A glutamate on a β-strand, with a tyrosine and small alanines nearby, marks the binding site on this target, a bacterial DUF2283 domain-containing protein. The binder is a 126-residue nanobody that meets the site with its CDR1 and CDR3 loops.

Target sequence: MKPLKVTYDGEANAAYIYLTDPQVQPKSAYTYPCDPIAVDGMINLDFDRSGVLIGIEVLAADSKLPPFLLESAERIDRKGS

Starting nanobody: QVQLVESGGGLVQAGGSLRLSCAASGRTFSIQAMGWYRQAPGKQRELVAAINRDGSTEYGDFVKGRFTISRGNAKNTVYLQMNSLSVEDTAVYYCAAMIRARPWYDLSNENQYHYWGQGTQVTVSS

The two are predicted to dock like this:
């Protein structure tokens, strides 16, 4: 069983959870922002044209995701800069 | 986490020009893209222009070469030069910023922008 790919940007405090193969470049058709009051933050759902959920964007990630997930995530705030 | 402040709006005669500015502060190192959206009364908010961290740009179809987005030397400020303005350009113009998180992003998808300014009114008189 492969773990899901998760990336974490520590400067932005934002994470992305991939729900599709990262090597396939999915085309997002639309993004649904969850109610910021109800989720106490910003959690955004990305869908392809067929309506399939392809990813989840989580802001304020250090308060919304468990630490073990962030610790194992691929850091994107240090790569390429 | 990011604050955006617009300036430069106002009243201008048709055929005239305005230059809008947007200054970002806070955790600006993580900004992937900044841009301008506008909303006229009774209309949906629409992309005017956006500039990616790599310098590439995208414009709304109605712009037709009349507007130019650019970034200042410090890269925390973006400008919108608006030329050949017409009455149809009357709207509130909003600055917006997209934080680096998703691997694929769409500069024209307003739901992917995380931070928004309060807007600046642009009014074009005939």
């Amino acid at each position: 069983m492969k773990p899901l790919k998760v990336t974490y940007d520590g400067e932005a405090n934002a994470a992305y959870i991939y729900l599709t193969d990262p090597q396939v470049q999915p085309k997002s058709a639309y993004t649904y922002p969850c109610d910021p009051i109800a989720v106490d933050g910003m959690i955004n759902l990305d869908f392809d044209r067929s309506g399939v959920l392809i990813g989840i964007e989580v802001l304020a990630a250090d308060s919304k995701l468990p630490p073990f997930l962030l610790e194992s995530a691929e850091r994107i705030d240090r790569k390429g800069s | 986490q990011v604050q955006l402040v617009e300036s430069g709006g106002g009243l201008v005669q048709a055929g005239g020009s305005l230059r809008l500015s947007c200054a970002a502060s806070g955790r600006t190192f993580s900004i992937q893209a900044m841009g301008w959206y506008r909303q006229a009364p009774g209309k949906q908010r629409e992309l005017v222009a956006a500039i990616n961290r790599d310098g590439s740009t995208e414009y709304g179809d109605f712009v037709k070469g009349r507007f130019t987005i650019s970034r200042g030397n410090a890269k925390n400020t973006v400008y919108l030069q608006m030329n050949s303005l017409s009455v149809e350009d009357t709207a509130v113009y909003y600055c917006a910023a997209m934080i680096r998180a998703r691997p694929w992003y769409d500069l024209s998808n307003e739901n992917q922008y995380h931070y928004w300014g309060q807007g600046t009114q642009v009014t074009v008189s005939s």

Residues are numbered sequentially along each chain, without an antibody numbering scheme. The glutamate is target Glu57, initially contacted by binder Ala101, Arg102 and His114 in CDR3, while CDR1 lies against the target loop bearing Glu11 and Ala12. All structures and binding effects here are computed, and only experiments could confirm them. Each variant is made from the best design so far, the parent, and its changes are carried forward only if it is predicted to bind better.

## Variant 1: R102Y and W104T

In CDR3, R102Y replaces an arginine that lies against target Tyr16 and forms salt bridges with Asp46 and Glu57. W104T replaces a tryptophan touching target Pro26, Ser28, Asp46 and Ile54. Relative to the parent, this variant is predicted to bind worse. No reliable bound structure emerges. Losing charge pairing and aromatic surface together is a plausible cause, though their shares cannot be separated.

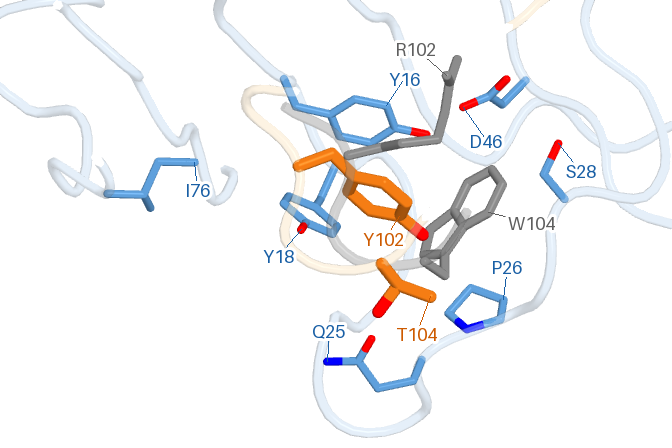
R102Y and W104T near target Tyr16, Pro26 and Asp46, with old side chains gray, new ones orange and target residues blue. Throughout, dashed lines are the polar contacts of just the one model drawn; only those that persist from model to model count as bonds in the text.

## Variant 2: R27K and F29Y

R27K and F29Y alter CDR1, where Arg27 hydrogen-bonds to the backbone of target Glu11 and Phe29 rests against the same residue. The variant's affinity is estimated to be close to the parent's. Tyr29 keeps the packing, while Lys27 finds no lasting partner, suggesting that the arginine's hydrogen bond contributes little.

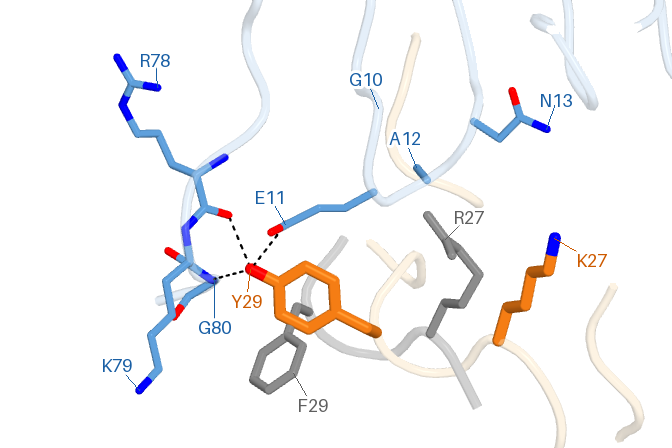
R27K and F29Y beside target Gly10, Glu11 and Ala12.

## Variant 3: S30F and W104H

S30F enlarges a CDR1 serine touching target Ala12, and W104H shrinks the ring that meets target Pro26, Ser28, Asp46 and Ile54. With both in place, the modelled binder appears to match the parent. Phe30 covers target Glu11 and Ala12, while His104 touches target Gln25 and hydrogen-bonds to its backbone. Both changes may be tolerated, or their effects may cancel.

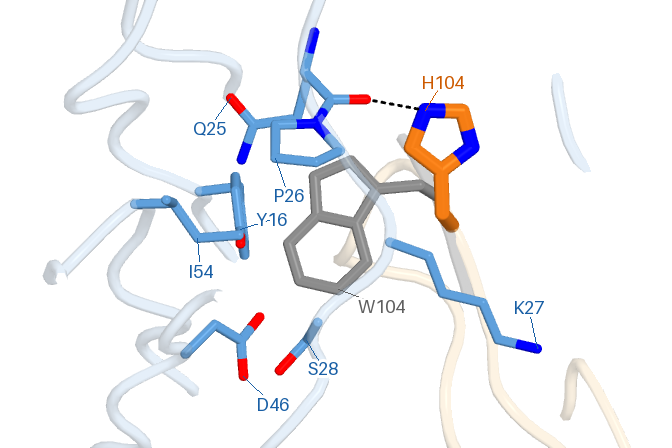
W104H among target Gln25, Pro26, Ser28 and Ile54.

## Variant 4: A101I

A101I puts a branched hydrocarbon in place of the CDR3 methyl group touching target Glu57. Essentially, it leaves predicted binding where it was. Ile101 reaches target Ala14 and Tyr16 as well, and binder Arg27 and Gln112 gain polar contacts. However, binder Arg100 loses its salt bridge to target Asp9, and some packing disappears elsewhere, which may offset the gains.

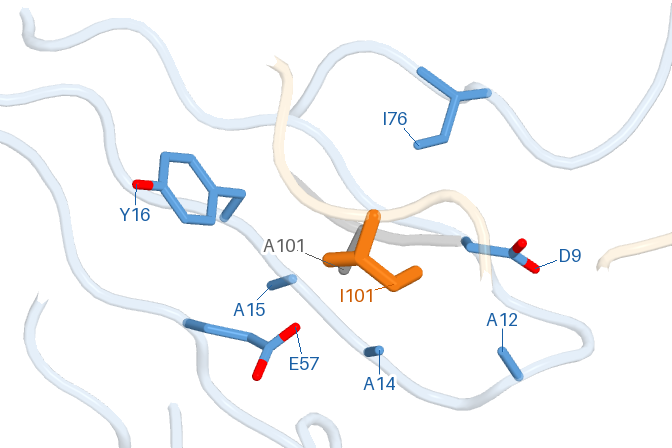
A101I near target Ala14, Tyr16 and Glu57.

## Variant 5: I99F and H114D

I99F enlarges a CDR3 residue that only grazes target Ala12. H114D replaces a histidine that sits against target Met42, Glu57 and Leu59 and hydrogen-bonds to the glutamate. Set against the parent, the prediction comes out worse. The binding geometry is uncertain, but an aspartate could be repelled by target Glu57, and the phenylalanine may add crowding.

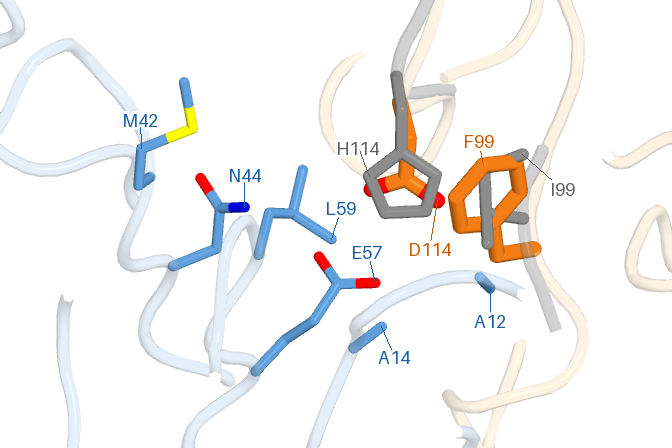
I99F and H114D near target Ala12, Met42, Glu57 and Leu59.

## Variant 6: N111M and H114I

N111M removes a CDR3 amide that hydrogen-bonds to the backbone of target Thr31 and touches Pro33. H114I removes the ring bonded to target Glu57. The pair is predicted to bind worse than the parent. The model cannot place this nanobody with confidence. Neither new side chain can donate a hydrogen bond, which may explain the loss.

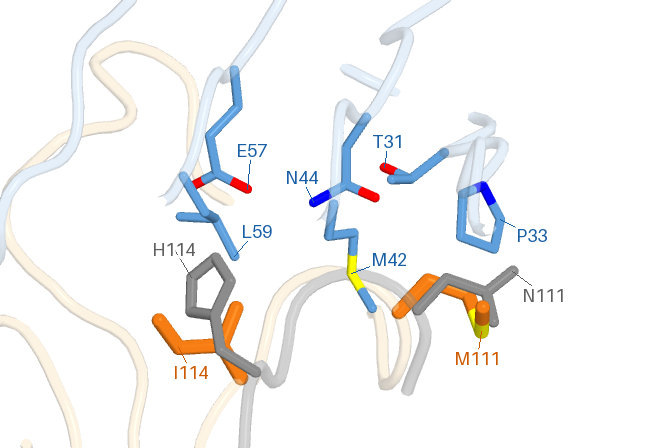
N111M and H114I near target Thr31, Pro33 and Glu57.

## Variant 7: F29S and I99L

F29S removes the CDR1 ring resting on target Glu11, while I99L moves the branch point of the side chain skimming target Ala12. Affinity is estimated to be higher than the parent's, and this variant becomes the new parent.

Ser29 hydrogen-bonds to target Glu11, and Leu99 settles against Ala12 of the same target loop. Nearby, binder Arg100 gains packing with target Asp9 and Asp77, and binder Ala101 trades target Glu57 for Ala14. A hydroxyl plausibly suits a carboxylate better than a phenyl ring does, and leucine may seat CDR3 more snugly, but neither change is tested alone.

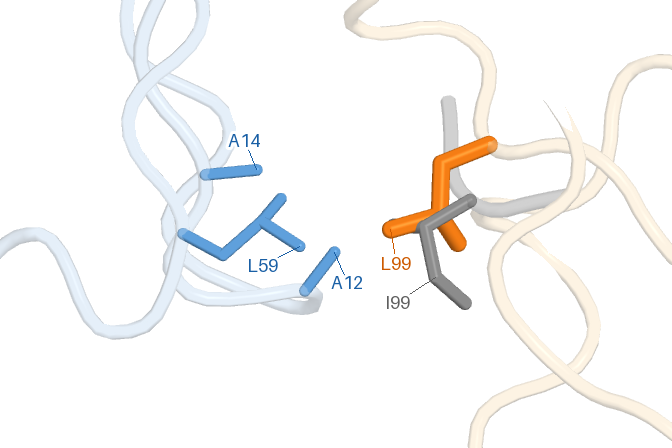
I99L beside target Ala12, Ala14 and Leu59.

## Variant 8: W104F

W104F trims the tryptophan, which in this parent touches target Tyr16, Tyr18, Thr20, Gln25, Pro26 and Ile54. With phenylalanine in place, the binder is expected to match the parent, so Trp104 stays. Phe104 covers much the same patch and forms a main-chain hydrogen bond with target Ser28. A smaller aromatic ring seems sufficient here.

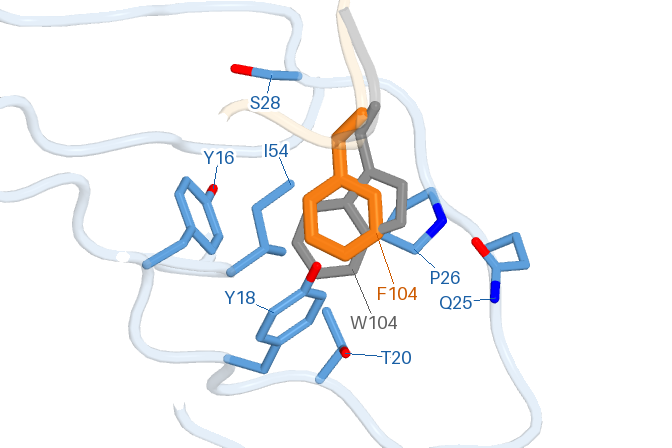
W104F among target Tyr16, Tyr18, Pro26 and Ser28.

## Variant 9: A101I

A101I returns, now in a parent carrying Ser29 and Leu99, whose Ala101 touches target Ala14. The change pushes predicted binding upward and is carried forward.

Ile101 nestles among target Thr7, Tyr8, Ala14, Ala15, Tyr16, Glu57 and Ile76, and binder Arg102 gains a hydrogen bond to target Thr31. The isoleucine probably fills space left above the small alanines. Since the same change is neutral in the starting design, its value seems to depend on how the surrounding loops sit.

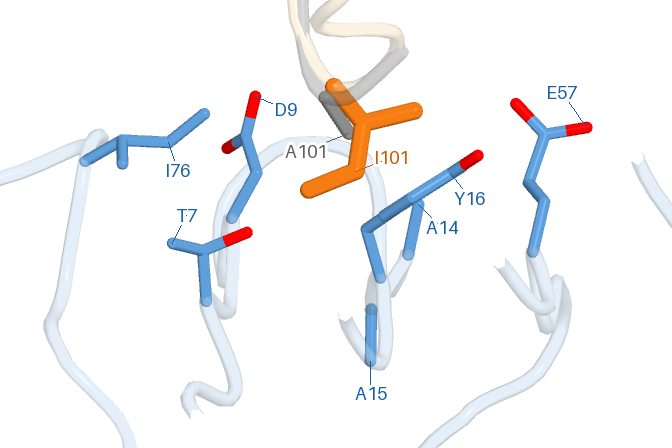
A101I among target Thr7, Ala14, Ala15, Tyr16 and Ile76.

## Variant 10: L99F and I101L

L99F enlarges a leucine now only brushing target Ala12 and Leu59, and I101L reshapes the side chain lodged by target Ala14, Ala15 and Tyr16. In the computed comparison with the parent, the variant is far worse. No dependable complex is found. Both positions remain hydrophobic, so the likely problem is size or shape at one or both.

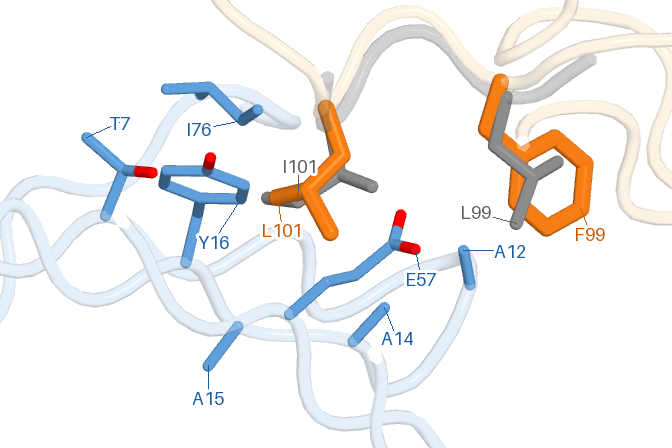
L99F and I101L near target Ala12, Ala14 and Tyr16.

## Variant 11: P103L and H114A

P103L replaces the CDR3 proline lying against target Tyr16 and Tyr18, and H114A cuts back the histidine contacting target Glu57 and Leu59. Relative to the parent, the variant is predicted to bind far worse. Its placement is unresolved. Leucine may loosen a loop that proline constrains, and alanine cannot supply the histidine's hydrogen bond.

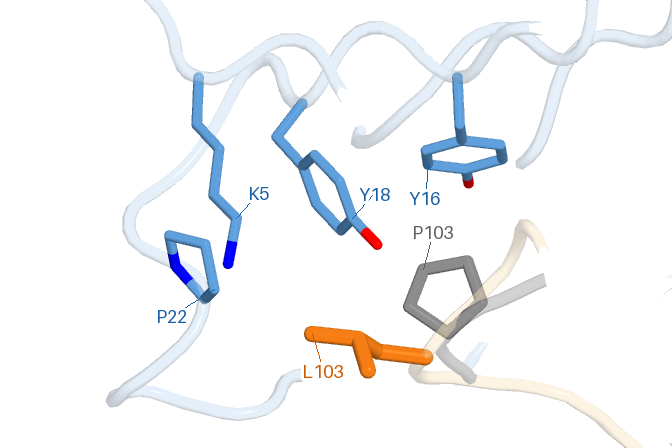
P103L beside target Tyr16 and Tyr18.

## Variant 12: I101K and R102D

I101K introduces a charge where isoleucine fits against target Ala14 and Tyr16. R102D reverses the charge paired with target Asp46 and Glu57. Estimated affinity falls far below the parent's. There is no trustworthy geometry to inspect, but burying a lysine and facing carboxylates with an aspartate could each be costly.

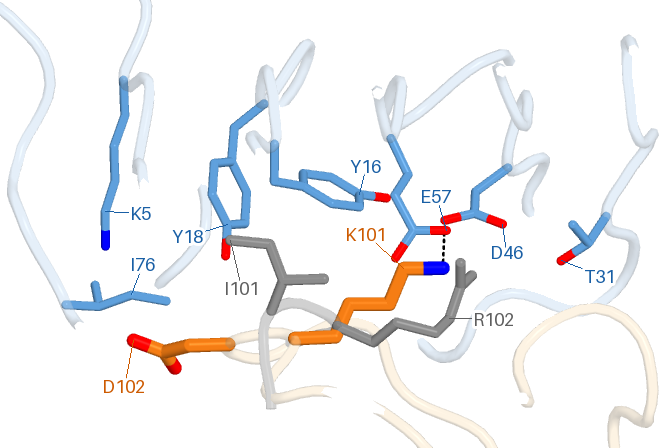
I101K and R102D near target Tyr16, Asp46 and Glu57.

## Variant 13: P103V

P103V changes only the proline against target Tyr16 and Tyr18. With valine in place, the modelled binder appears to fall far short of the parent. Val103 touches target Tyr18 and makes a backbone hydrogen bond to it, but leaves Tyr16. Binder Arg100 also loses its salt bridge to target Glu11, and binder Ile101 parts from target Thr7. These wider losses suggest that proline holds the loop in shape for its neighbours.

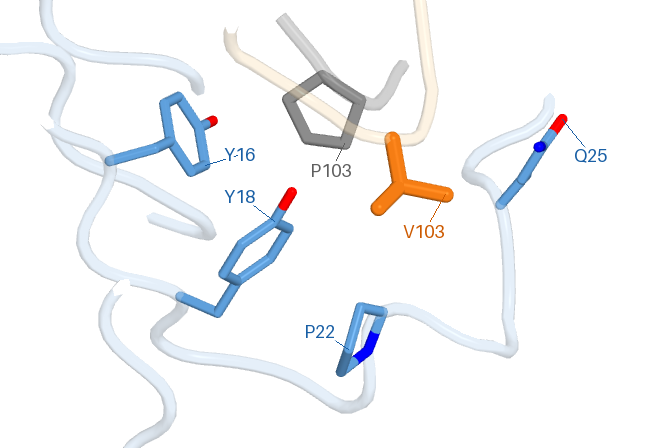
P103V near target Tyr16, Tyr18 and Pro22.

## Variant 14: R100M

R100M replaces the CDR3 arginine that forms salt bridges with target Asp9 and Glu11 and leans on Asp77. The change pushes predicted binding downward. Met100 makes only glancing contact with target Asp9 and Ile76. Methionine is long and flexible but neutral, so this acidic patch probably needs the positive charge.

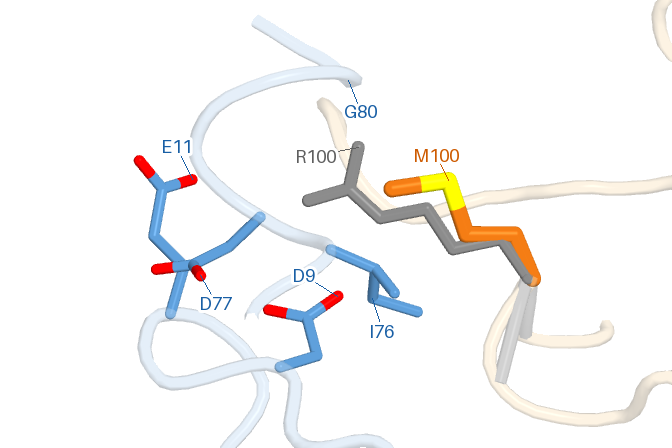
R100M among target Asp9, Glu11, Ile76 and Asp77.

## Variant 15: N111Q and H114Y

N111Q lengthens the amide bonded to the backbone of target Thr31, and H114Y enlarges the ring bonded to target Glu57. Compared with the parent, the computed result is worse. Gln111 still touches target Thr31 and Pro33, and Tyr114 touches target Leu59, but the hydrogen bonds vanish, as do the salt bridges of binder Arg100. The longer side chains may misalign these polar contacts.

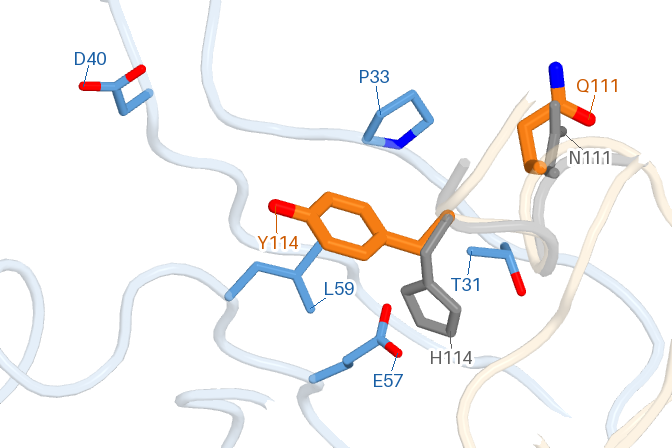
N111Q and H114Y near target Thr31, Pro33, Glu57 and Leu59.

## Variant 16: S30T and Q112N

S30T adds a methyl group to a serine at the fringe of target Asp9, Glu11 and Ala12. Q112N shortens a CDR3 amide that hydrogen-bonds to target Ser28 and Thr31. The variant is predicted to bind better than the parent and takes its place.

Thr30 rests against target Glu11 and Ala12, while Asn112 keeps only the hydrogen bond to target Thr31. Closer CDR1 packing may help, as may a shorter amide with less freedom to lose on binding, but the credit cannot be divided.

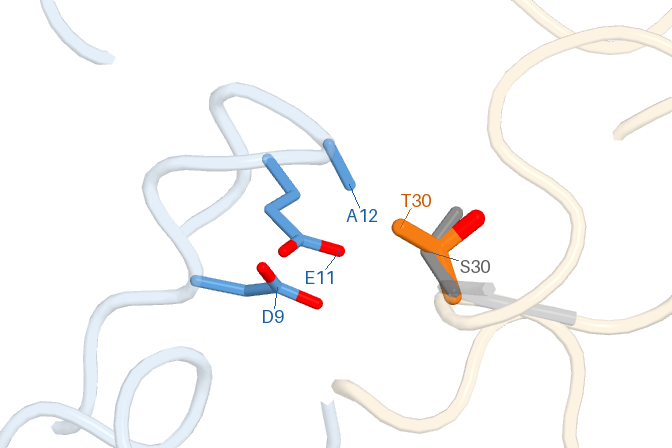
S30T beside target Asp9, Glu11 and Ala12.

## Variant 17: R100Y and P103S

R100Y replaces the arginine paired with target Asp9 and Glu11, and P103S replaces the proline against target Tyr16 and Tyr18. Affinity is estimated to be far lower than the parent's. No convincing arrangement emerges, but the earlier single changes at these positions point to lost charge pairing and a looser loop.

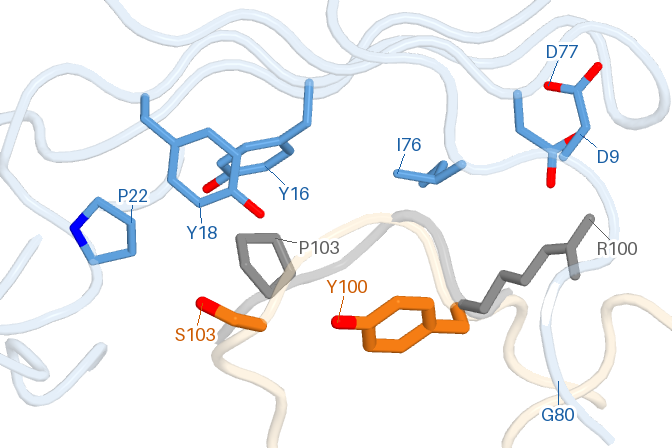
R100Y and P103S near target Asp9, Tyr16 and Tyr18.

## Variant 18: L99V and Y105Q

L99V shortens the leucine lightly touching target Ala12 and Leu59, and Y105Q replaces a CDR3 tyrosine with no persistent target contact. With both in place, the binder is predicted to underperform the parent by a wide margin. The bound structure is uncertain, and the parent's contacts do not explain the loss. Either original residue might support the fold of CDR3.

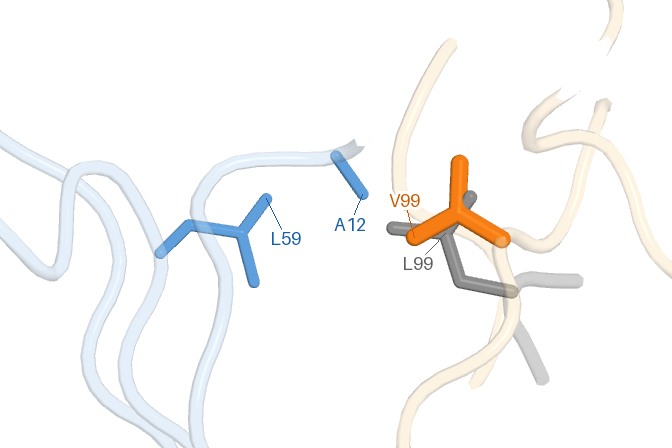
L99V beside target Ala12 and Leu59.

## Variant 19: T30R and I101F

T30R replaces the threonine on target Glu11 and Ala12. I101F puts a ring where isoleucine meets target Thr7, Tyr8, Ala14, Ala15, Tyr16 and Glu57. Together they push predicted binding sharply downward. Arg30 forms a salt bridge with target Asp9, while binder Arg100 loses that partner. Phe101 lies against target Ala12, Ala14, Glu57 and Leu59. The arginines may compete, and the ring may be too large for the isoleucine's niche.

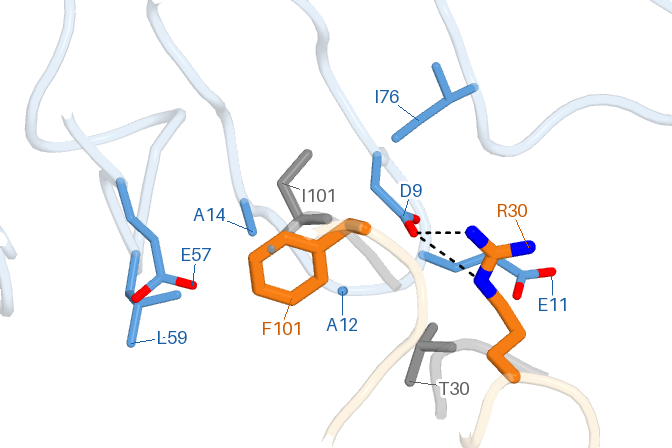
T30R and I101F near target Asp9, Ala12, Ala14 and Glu57.

## What the target favors

The best design overall is variant 16, which carries F29S, S30T, I99L, A101I and Q112N. It is predicted to bind far better than the starting nanobody, and its interface is modelled with confidence.

Final nanobody: QVQLVESGGGLVQAGGSLRLSCAASGRTSTIQAMGWYRQAPGKQRELVAAINRDGSTEYGDFVKGRFTISRGNAKNTVYLQMNSLSVEDTAVYYCAAMLRIRPWYDLSNENNYHYWGQGTQVTVSS

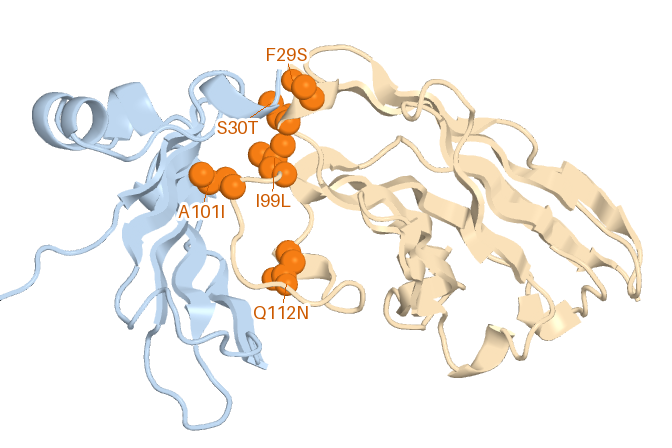
The whole final complex, with the target pale blue, the binder pale orange and side chains that differ from the start as orange spheres.

The predictions favor a CDR3 that combines charge pairing with close fit. Binder Arg100 pairs with target Asp9 and Glu11, and binder Arg102 with target Asp46 and Glu57. Between the arginines, isoleucine at 101 fills the space by target Ala14 and Tyr16, a benefit seen once binder Ser29 and Leu99 are present. Proline at 103 appears to brace the loop, while 104 accepts tryptophan or phenylalanine.

Around this core, the models favor compact polar side chains: Ser29 and Thr30 at target Glu11, Asn111 and Asn112 at target Thr31, and His114 at target Glu57. These preferences rest on paired changes and are less certain. The clearest things to avoid are losing the charge at binder position 100 and the proline at 103. Paired changes also argue against acidic residues at 102 or 114, phenylalanine or valine at 99, and leucine, lysine or phenylalanine at 101.